# Mutating a nanobody against a YARHG domain-containing protein

The target was a YARHG domain-containing protein from an unclassified Clostridium.

Target sequence: MAENTNTQDDYYIFPDSDSRYYTEDELRMCADEELRLGRNEIYARHGYIFGSADLNSYFQSMNWYHGYLTADQFDDSVLNEYERANLDMIKREEEWRK

Starting nanobody, numbered sequentially along the chain: EVQLQASGGGLVQAGGSLRLSCAASRSLFNAVAAGWYRQAPGKQRELVASIIFFDTIDYPDSVKGRFAISRDNAENTVYLQMNSLKPEDTAVYYCNTRYSISNQFWGQGTQVTVSS

This is the structural model for those sequences.
Amino acid sequence: MAENTNTQDDYYIFPDSDSRYYTEDELRMCADEELRLGRNEIYARHGYIFGSADLNSYFQSMNWYHGYLTADQFDDSVLNEYERANLDMIKREEEWRK
Amino acid sequence: EVQLQASGGGLVQAGGSLRLSCAASRSLFNAVAAGWYRQAPGKQRELVASIIFFDTIDYPDSVKGRFAISRDNAENTVYLQMNSLKPEDTAVYYCNTRYSISNQFWGQGTQVTVSS
């Protein structure tokens, strides 16, 4: 059974954030917390270790998450063009809601 | 493909309570998020409550402490308990389930009217 792709057992908010561009309309319908967690999920998929207690607790509960890069160690160059664009779109949507 | 049946709306006096239900035709076990939105005449649709996966819950300040979202995966139903209702809570309330960013479904809406 091929269930190693972004299934409910993996609990990704944005499972394809590294392979397609999201639209403003799609993001507009997400809850504020979905945007916040989904934005941070992009970093979490690359092993980012969060200093925030709530983010750390959230991602530690996810069976796909393995943190190994502190903020000092993390290099944004690991993000591909889709991830960079989607981060920008998500940040813009979050800012617009403020 | 997914049908959401929202119910429980009605007319209620300020300070009263209502409980909305949203029955889904597809299992909520696989949903990323389930939630309630509302739209008053002349206003944009706004989030009222959301549950992300297991127990990550989000409320706007305008309803925090008064409204409570819950879901029952065995019944495929999302609930919104609305207490201490105010006239400004008057709106059509819509439930939503999201299985991915591009795969979401909306209910028909149920009218909530709060009289002063």
């Amino acid at each position: 059974m091929a269930e190693n792709t972004n299934t409910q057992d993996d609990y990704y908010i944005f499972p394809d954030s590294d392979s397609r561009y999201y639209t403003e309309d799609e993001l507009r319908m997400c809850a504020d917390e979905e945007l916040r967690l989904g934005r941070n999920e992009i970093y979490a998929r690359h092993g980012y270790i969060f200093g925030s207690a709530d983010l750390n607790s959230y991602f530690q509960s996810m069976n796909w998450y393995h943190g190994y890069l502190t903020a000092d160690q993390f290099d944004d160059s690991v993000l591909n063009e889709y991830e960079r664009a989607n981060l920008d779109m998500i940040k813009r949507e979050e800012e617009w809601r403020k | 493909e997914v049908q959401l049946q929202a119910s429980g709306g009605g007319l209620v006096q300020a300070g009263g309570s209502l409980r909305l239900s949203c029955a889904a035709s597809r299992s909520l076990f696989n949903a990323v998020a389930a939630g309630w939105y509302r739209q008053a005449p002349g206003k944009q649709r706004e989030l009222v409550a959301s549950i992300i996966f297991f127990d990550t819950i989000d409320y706007p300040d305008s309803v925090k402490g008064r409204f409570a979202i819950s879901r029952d995966n065995a019944e495929n139903t999302v609930y919104l308990q609305m207490n201490s209702l105010k006239p400004e809570d008057t709106a059509v309330y819509y439930c939503n389930t999201r299985y991915s960013i591009s795969n979401q479904f909306w209910g028909q809406g149920t009218q909530v009217t709060v009289s002063s």

All structures and binding changes described here were computed predictions rather than laboratory measurements.

## Round 1: I52V/D58E

In the binder's CDR2, I52 lay against target I13, E33 and E34, while D58 hydrogen-bonded to the backbone of target D32 and E33. Predicted affinity rose sharply with I52V/D58E, making this the current lead.

The pose shifted, V52 gave up target I13, and binder F53 reached target Y58 and M62. E58 kept the backbone bonds and added packing against target A31 and D32. Its extra reach may have improved the fit despite the acidic surroundings, though neither mutation was tested alone.

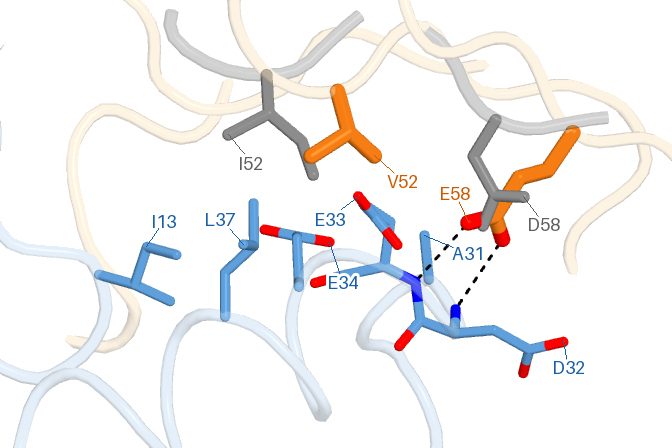
I52V/D58E near target I13, D32, E33 and E34, with old side chains gray, new ones orange and target residues blue. Only one of the repeated predictions is pictured each time, with dashes for its possible hydrogen bonds; only those that persist from model to model count as bonds in the text.

## Round 2: S50T/F54Y/Y99L

Binder S50 and Y99 only grazed target A31 and Y12, respectively, and F54 had no steady partner. The variant ranked about the same and was not kept. The replacements were just as peripheral, which probably explains the tolerance.

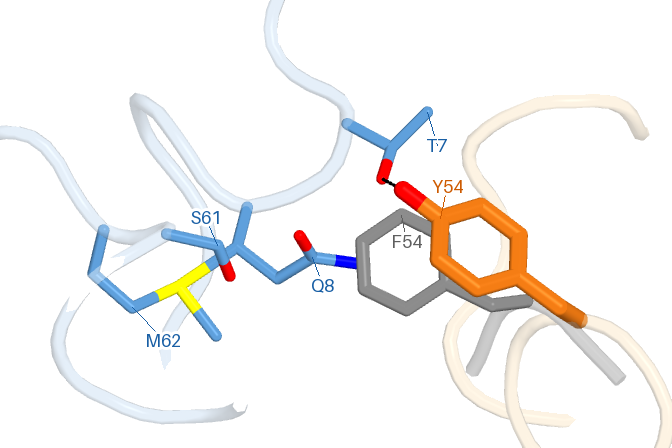
F54Y with target T7, Q8, S61 and M62.

## Round 3: F29W/V32L/V52H/F53Y

In CDR1, F29 brushed target Y11 and V32 touched target I13. In CDR2, V52 met target E33 and E34, and F53 met target Y11, Y58 and M62. Together, these mutations were expected to reduce affinity greatly.

The binder moved, H52 made only glancing contact, and framework Y37 lost its hydrogen bond to the target M29 backbone. All four side chains had grown, so crowding may have displaced the binder.

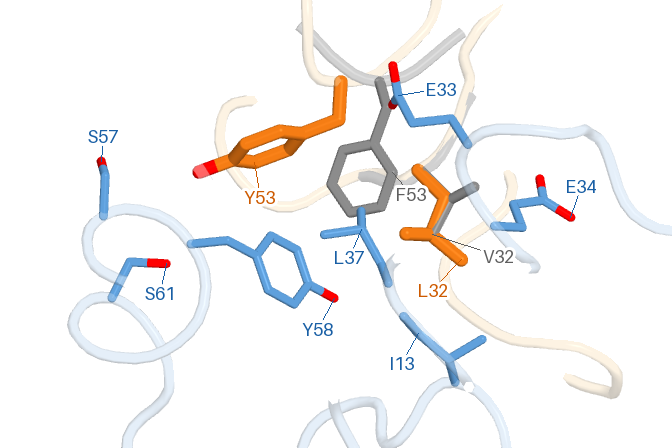
F53Y/V32L near target I13, E33, E34 and Y58, with the old binder superposed on the new pose.

## Round 4: E58L/R98N

Binder E58 held the backbone of target D32 and E33. R98, in CDR3, formed a salt bridge with target E34 and a hydrogen bond to the target M29 backbone. By the model, the variant was far less likely to bind.

No reliable pose emerged. Leucine's side chain cannot hydrogen-bond, and asparagine is short and neutral, so both polar anchors were probably lost.

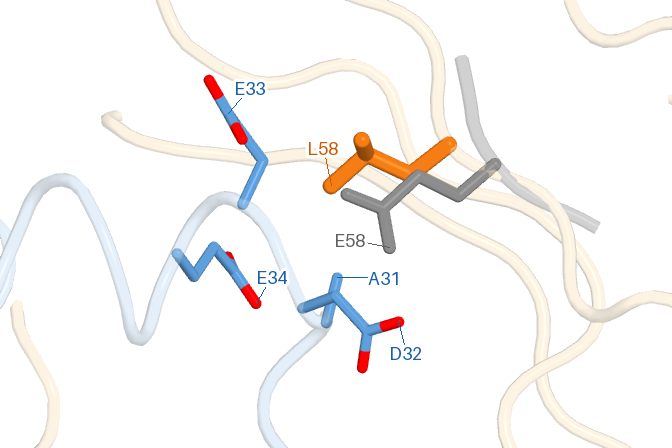
E58L beside target A31, D32, E33 and E34.

## Round 5: F53L/T56I/E58N

Within CDR2, F53 contacted target Y11, Y58 and M62, T56 rested on target E33, and E58 bonded to the nearby target backbone. Predicted affinity fell steeply.

The binder could not be placed with confidence. Losing the aromatic ring, the long carboxylate side chain, or both could have been responsible.

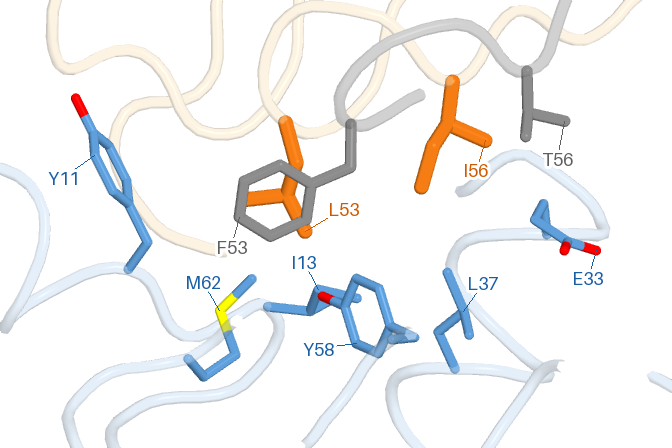
F53L/T56I with target Y11, E33, Y58 and M62.

## Round 6: L28I/A31V/F54D/T56I

Binder L28, A31 and F54 had no stable contacts, while T56 touched target E33. This combination ranked better and became the current lead.

I56 still lay against target E33, perhaps suiting the aliphatic part of that glutamate, and binder V32 gained target Y11. The other three new residues stayed off the interface, and the contacts did not single out a cause.

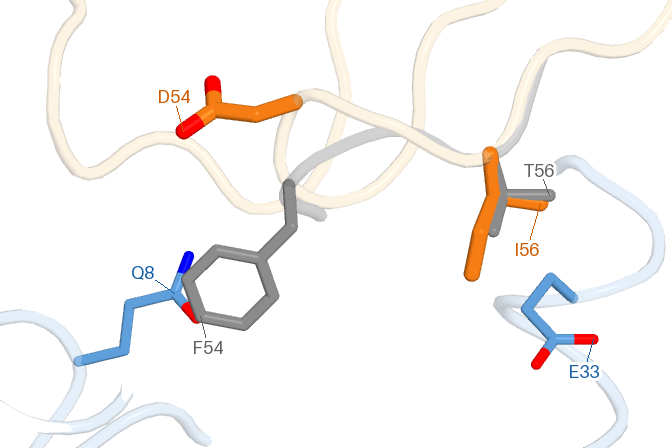
F54D/T56I with target Q8 and E33, the old binder superposed on the new pose.

## Round 7: F29M/A33K/R98L/I101L

Binder F29 had no steady contact, whereas A33 and R98 both engaged target E34. I101, in CDR3, nestled among target F14, Y22 and E26, with a main-chain hydrogen bond to target I13. The variant ranked far worse.

There was no dependable pose to inspect. Leucine could not replace the R98 salt bridge, and lysine may have been too large for the alanine's space.

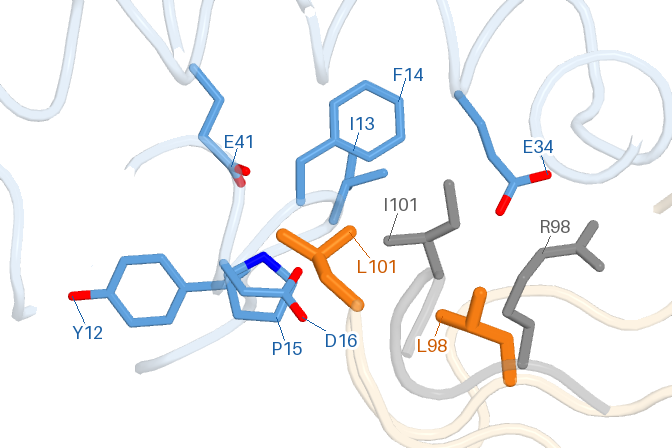
I101L/R98L overlaid on the earlier pose, near target I13, F14 and E34.

## Round 8: F53K/R98F/I101R

Binder F53 now sat against target Y11, L37 and Y58, with R98 paired to target E34 and I101 beside target F14 and Y22. A large drop in predicted affinity followed.

The model found no convincing placement. Putting charges into two largely hydrophobic sites while removing one from a salt bridge probably mismatched all three.

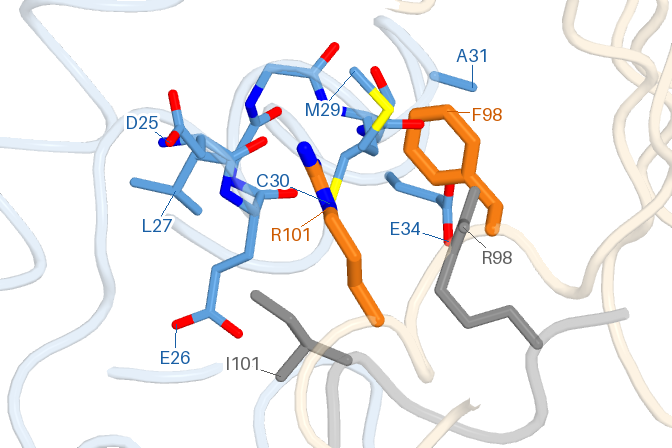
I101R/R98F overlaid on the earlier pose, near target E26, M29 and E34.

## Round 9: F29A/V31I/E58D/S102T

Binder F29 and V31 lacked steady partners, E58 gripped the backbone of target D32 and E33, and S102 hydrogen-bonded to target D16 and R20. These mutations were expected to reduce affinity.

T102 preserved its bonds, but D58 lost the backbone bonds while remaining near the negative charge of target D32. Aspartate had made those bonds in the starting pose, so it may have been too short only in the shifted one.

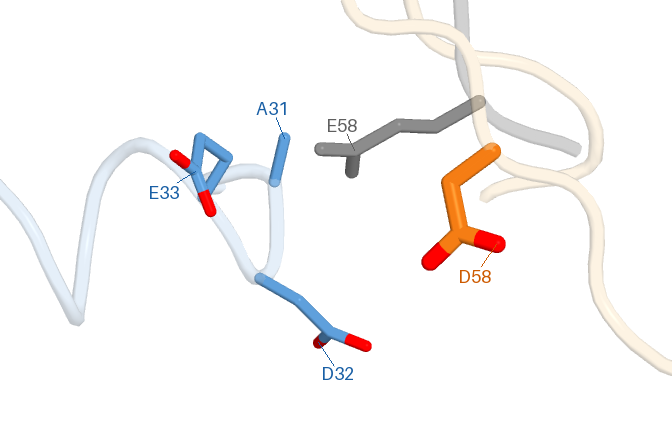
E58D beside target A31, D32 and E33.

## Round 10: F29L/V32I/V52T/F53M

Binder V32 touched target Y11, I13 and E34, V52 touched target E33, and F53 spanned target Y11, L37 and Y58; binder F29 was unengaged. Predicted affinity fell.

I32 retained only target I13, M53 retained only target Y11, and T52 lost steady contact. The thinner packing suggests that shape mattered here as well as hydrophobicity.

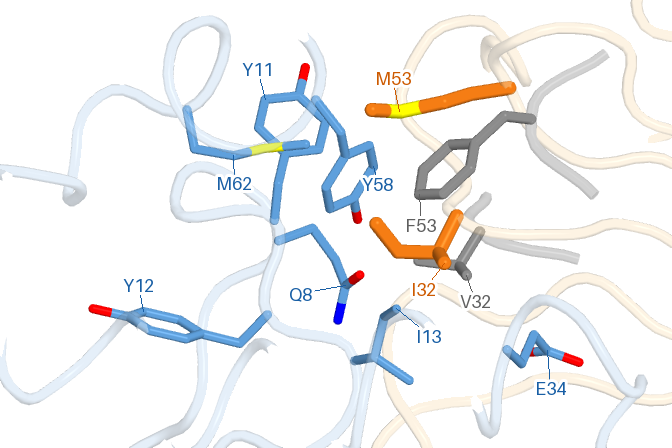
V32I/F53M with target Y11, I13, E34 and Y58.

## Round 11: F53W/D55W

Binder F53 occupied the patch formed by target Y11, L37 and Y58, while nearby D55 had no lasting contact. The model judged the double tryptophan variant less likely to bind.

W53 hydrogen-bonded to target Y58 and traded target L37 for M62, but binder V32 and V52 lost contacts. The larger ring may have lifted its neighbors away.

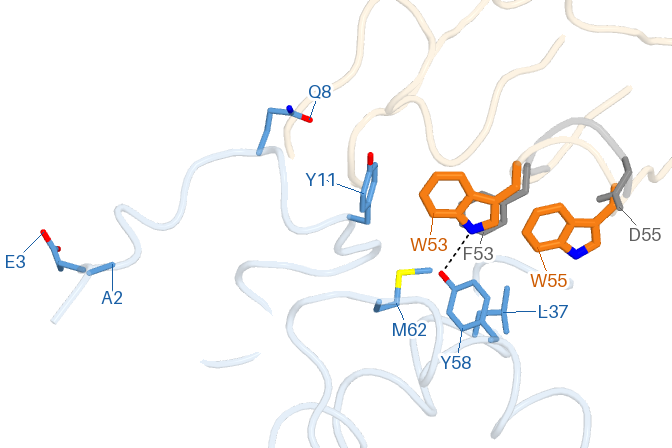
F53W/D55W with target Y11, L37, Y58 and M62.

## Round 12: F29A/S50I/Y99R

Binder S50 skimmed target A31, Y99 skimmed target Y12, and F29 had no regular partner. The mutations were expected to enhance affinity, and all three passed into the current lead.

I50 packed against target A31, and framework W106 regained target M29, while binder A29 and R99 remained peripheral. A hydrophobic side chain reaching the target alanine is a plausible explanation, although S50I was not isolated.

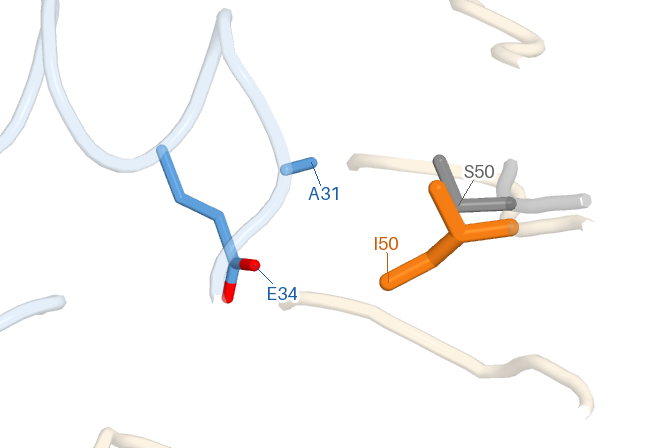
S50I beside target A31 and E34.

## Round 13: N30G/V31W/I50L

Binder N30 leaned on target Y11, which V31 only brushed, and I50 covered target A31. The resulting design ranked much worse.

Neither G30 nor W31 held the target, L50 made only faint contact, and binder V52 lost target E33 and E34. A reshaped CDR1 or leucine's different branching could have loosened the fit.

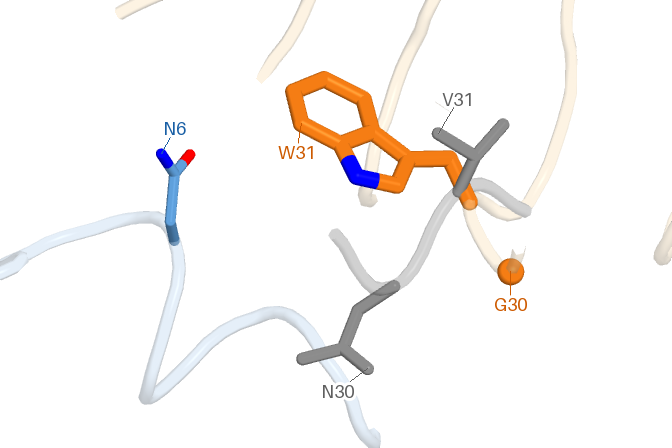
N30G/V31W with target N6, the old binder superposed on the new pose.

## Round 14: I56L/R98N/S100F/S102I

Binder I56 touched target E33. In CDR3, R98 linked target M29 and E34, S100 lay on target P15, and S102 bonded to target D16 and R20. Predicted affinity dropped heavily.

No trustworthy complex resulted. Removing the arginine's charge and the S102 hydroxyl probably stripped CDR3 of important polar interactions.

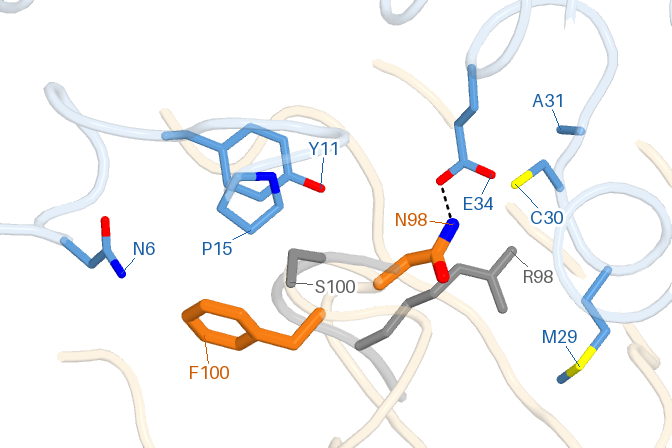
R98N/S100F with target P15, M29 and E34.

## Round 15: F53W/R98E

Binder F53 lay against target Y11, L37 and Y58, and R98 countered the charge of target E34. Binding became far less likely, according to the model.

The pose was uncertain. F53W had accompanied a smaller loss in round 11, which points toward the charge reversal: E98 would be expected to repel target E34.

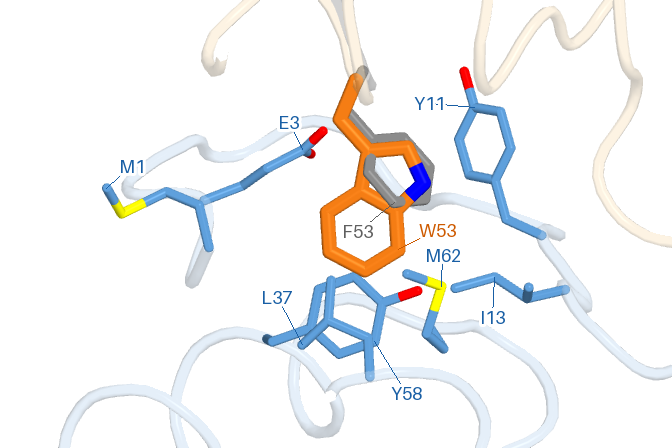
F53W overlaid on the earlier pose, near target Y11, L37 and Y58.

## Round 16: V32A/S100A

Binder V32 bridged target Y11, I13 and E34, while S100 rested on target P15. Trimming both to alanine was expected to reduce affinity substantially.

A100 kept its contact, but A32 reached only target Y11, and binder N30 and V52 also lost packing. The missing valine methyl groups seem the likelier cause.

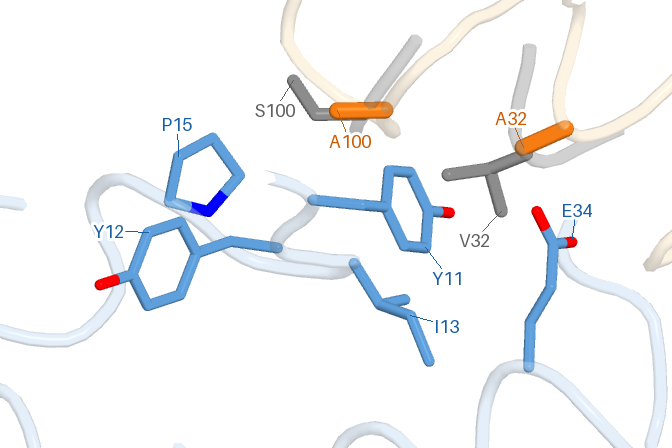
V32A/S100A with target Y11, I13, P15 and E34.

## Round 17: E58L/R98Y/I101P

Binder E58, R98 and I101 each hydrogen-bonded to the target backbone, at D32 and E33, at M29, and at I13, respectively. This variant ranked far below the current lead.

It had no credible pose. Proline lacks a backbone NH, and the other mutations removed charged hydrogen-bonding groups, so all three attachments may have suffered.

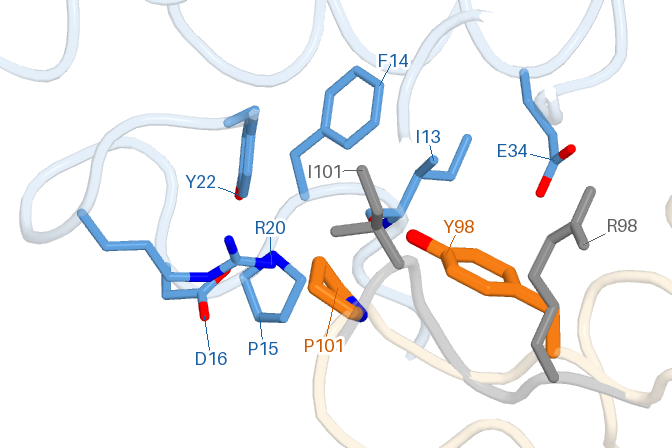
I101P/R98Y overlaid on the earlier pose, near target I13, F14, Y22 and E34.

## Round 18: V32S/F53L/E58V/S102D

Binder V32 and F53 shared target Y11, E58 held the backbone of target D32 and E33, and S102 bonded to target D16 and R20. Predicted affinity fell sharply.

S32 disengaged, L53 kept only target Y58, and V58 lost the backbone bonds. D102 gained a salt bridge with target R20 but sat near the target's acidic D16 and E26. That bridge apparently could not offset the repulsion and lost contacts.

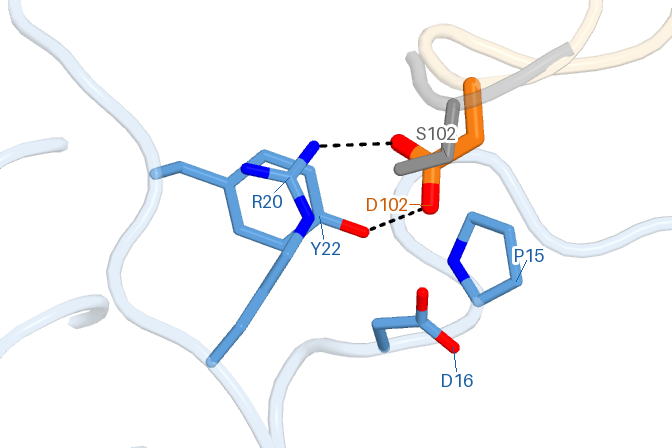
S102D among target P15, D16, R20 and Y22.

## The final design and what the target favors

The best design came from round 12 and ranked far better than the start, with a confidently predicted interface. It carried L28I/F29A/A31V/S50I/I52V/F54D/T56I/D58E/Y99R.

Final sequence: EVQLQASGGGLVQAGGSLRLSCAASRSIANVVAAGWYRQAPGKQRELVAIIVFDDIIEYPDSVKGRFAISRDNAENTVYLQMNSLKPEDTAVYYCNTRRSISNQFWGQGTQVTVSS

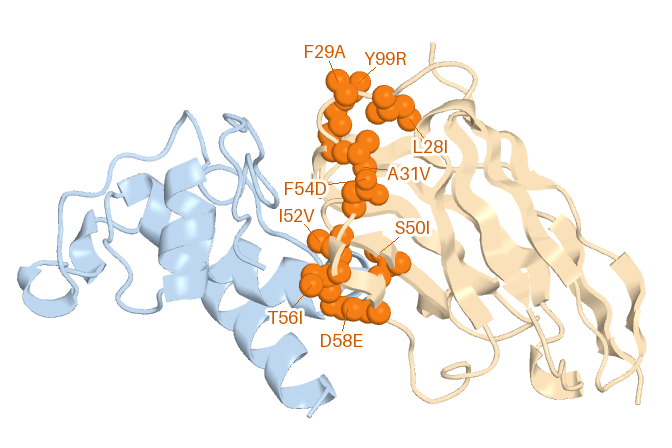
The final complex, with the target pale blue, the binder pale orange and side chains changed from the start as orange spheres.

Because mutations came in groups, individual preferences remain inferences. The predictions favored two polar anchors on the binder: arginine at 98 for target E34 and the M29 backbone, and glutamate at 58 for the backbone of target D32 and E33. Every variant lacking R98 lost a reliable pose.

Around these, the predictions favored closely fitted hydrophobic residues: V32 against target Y11, I13 and E34; F53 against target Y11, L37 and Y58; I50 on target A31; and V52 and I56 along target E33. In CDR3, I101 suited target F14 and Y22, and a small hydroxyl side chain at 102 suited target D16 and R20. Framework Y37, R45 and W106 packed around target M29.

Binder positions 29, 54 and 99 tolerated varied chemistry. The predictions disfavored designs that removed the charge at 98, shortened E58, resized V32 or F53, or put charges into the hydrophobic sites.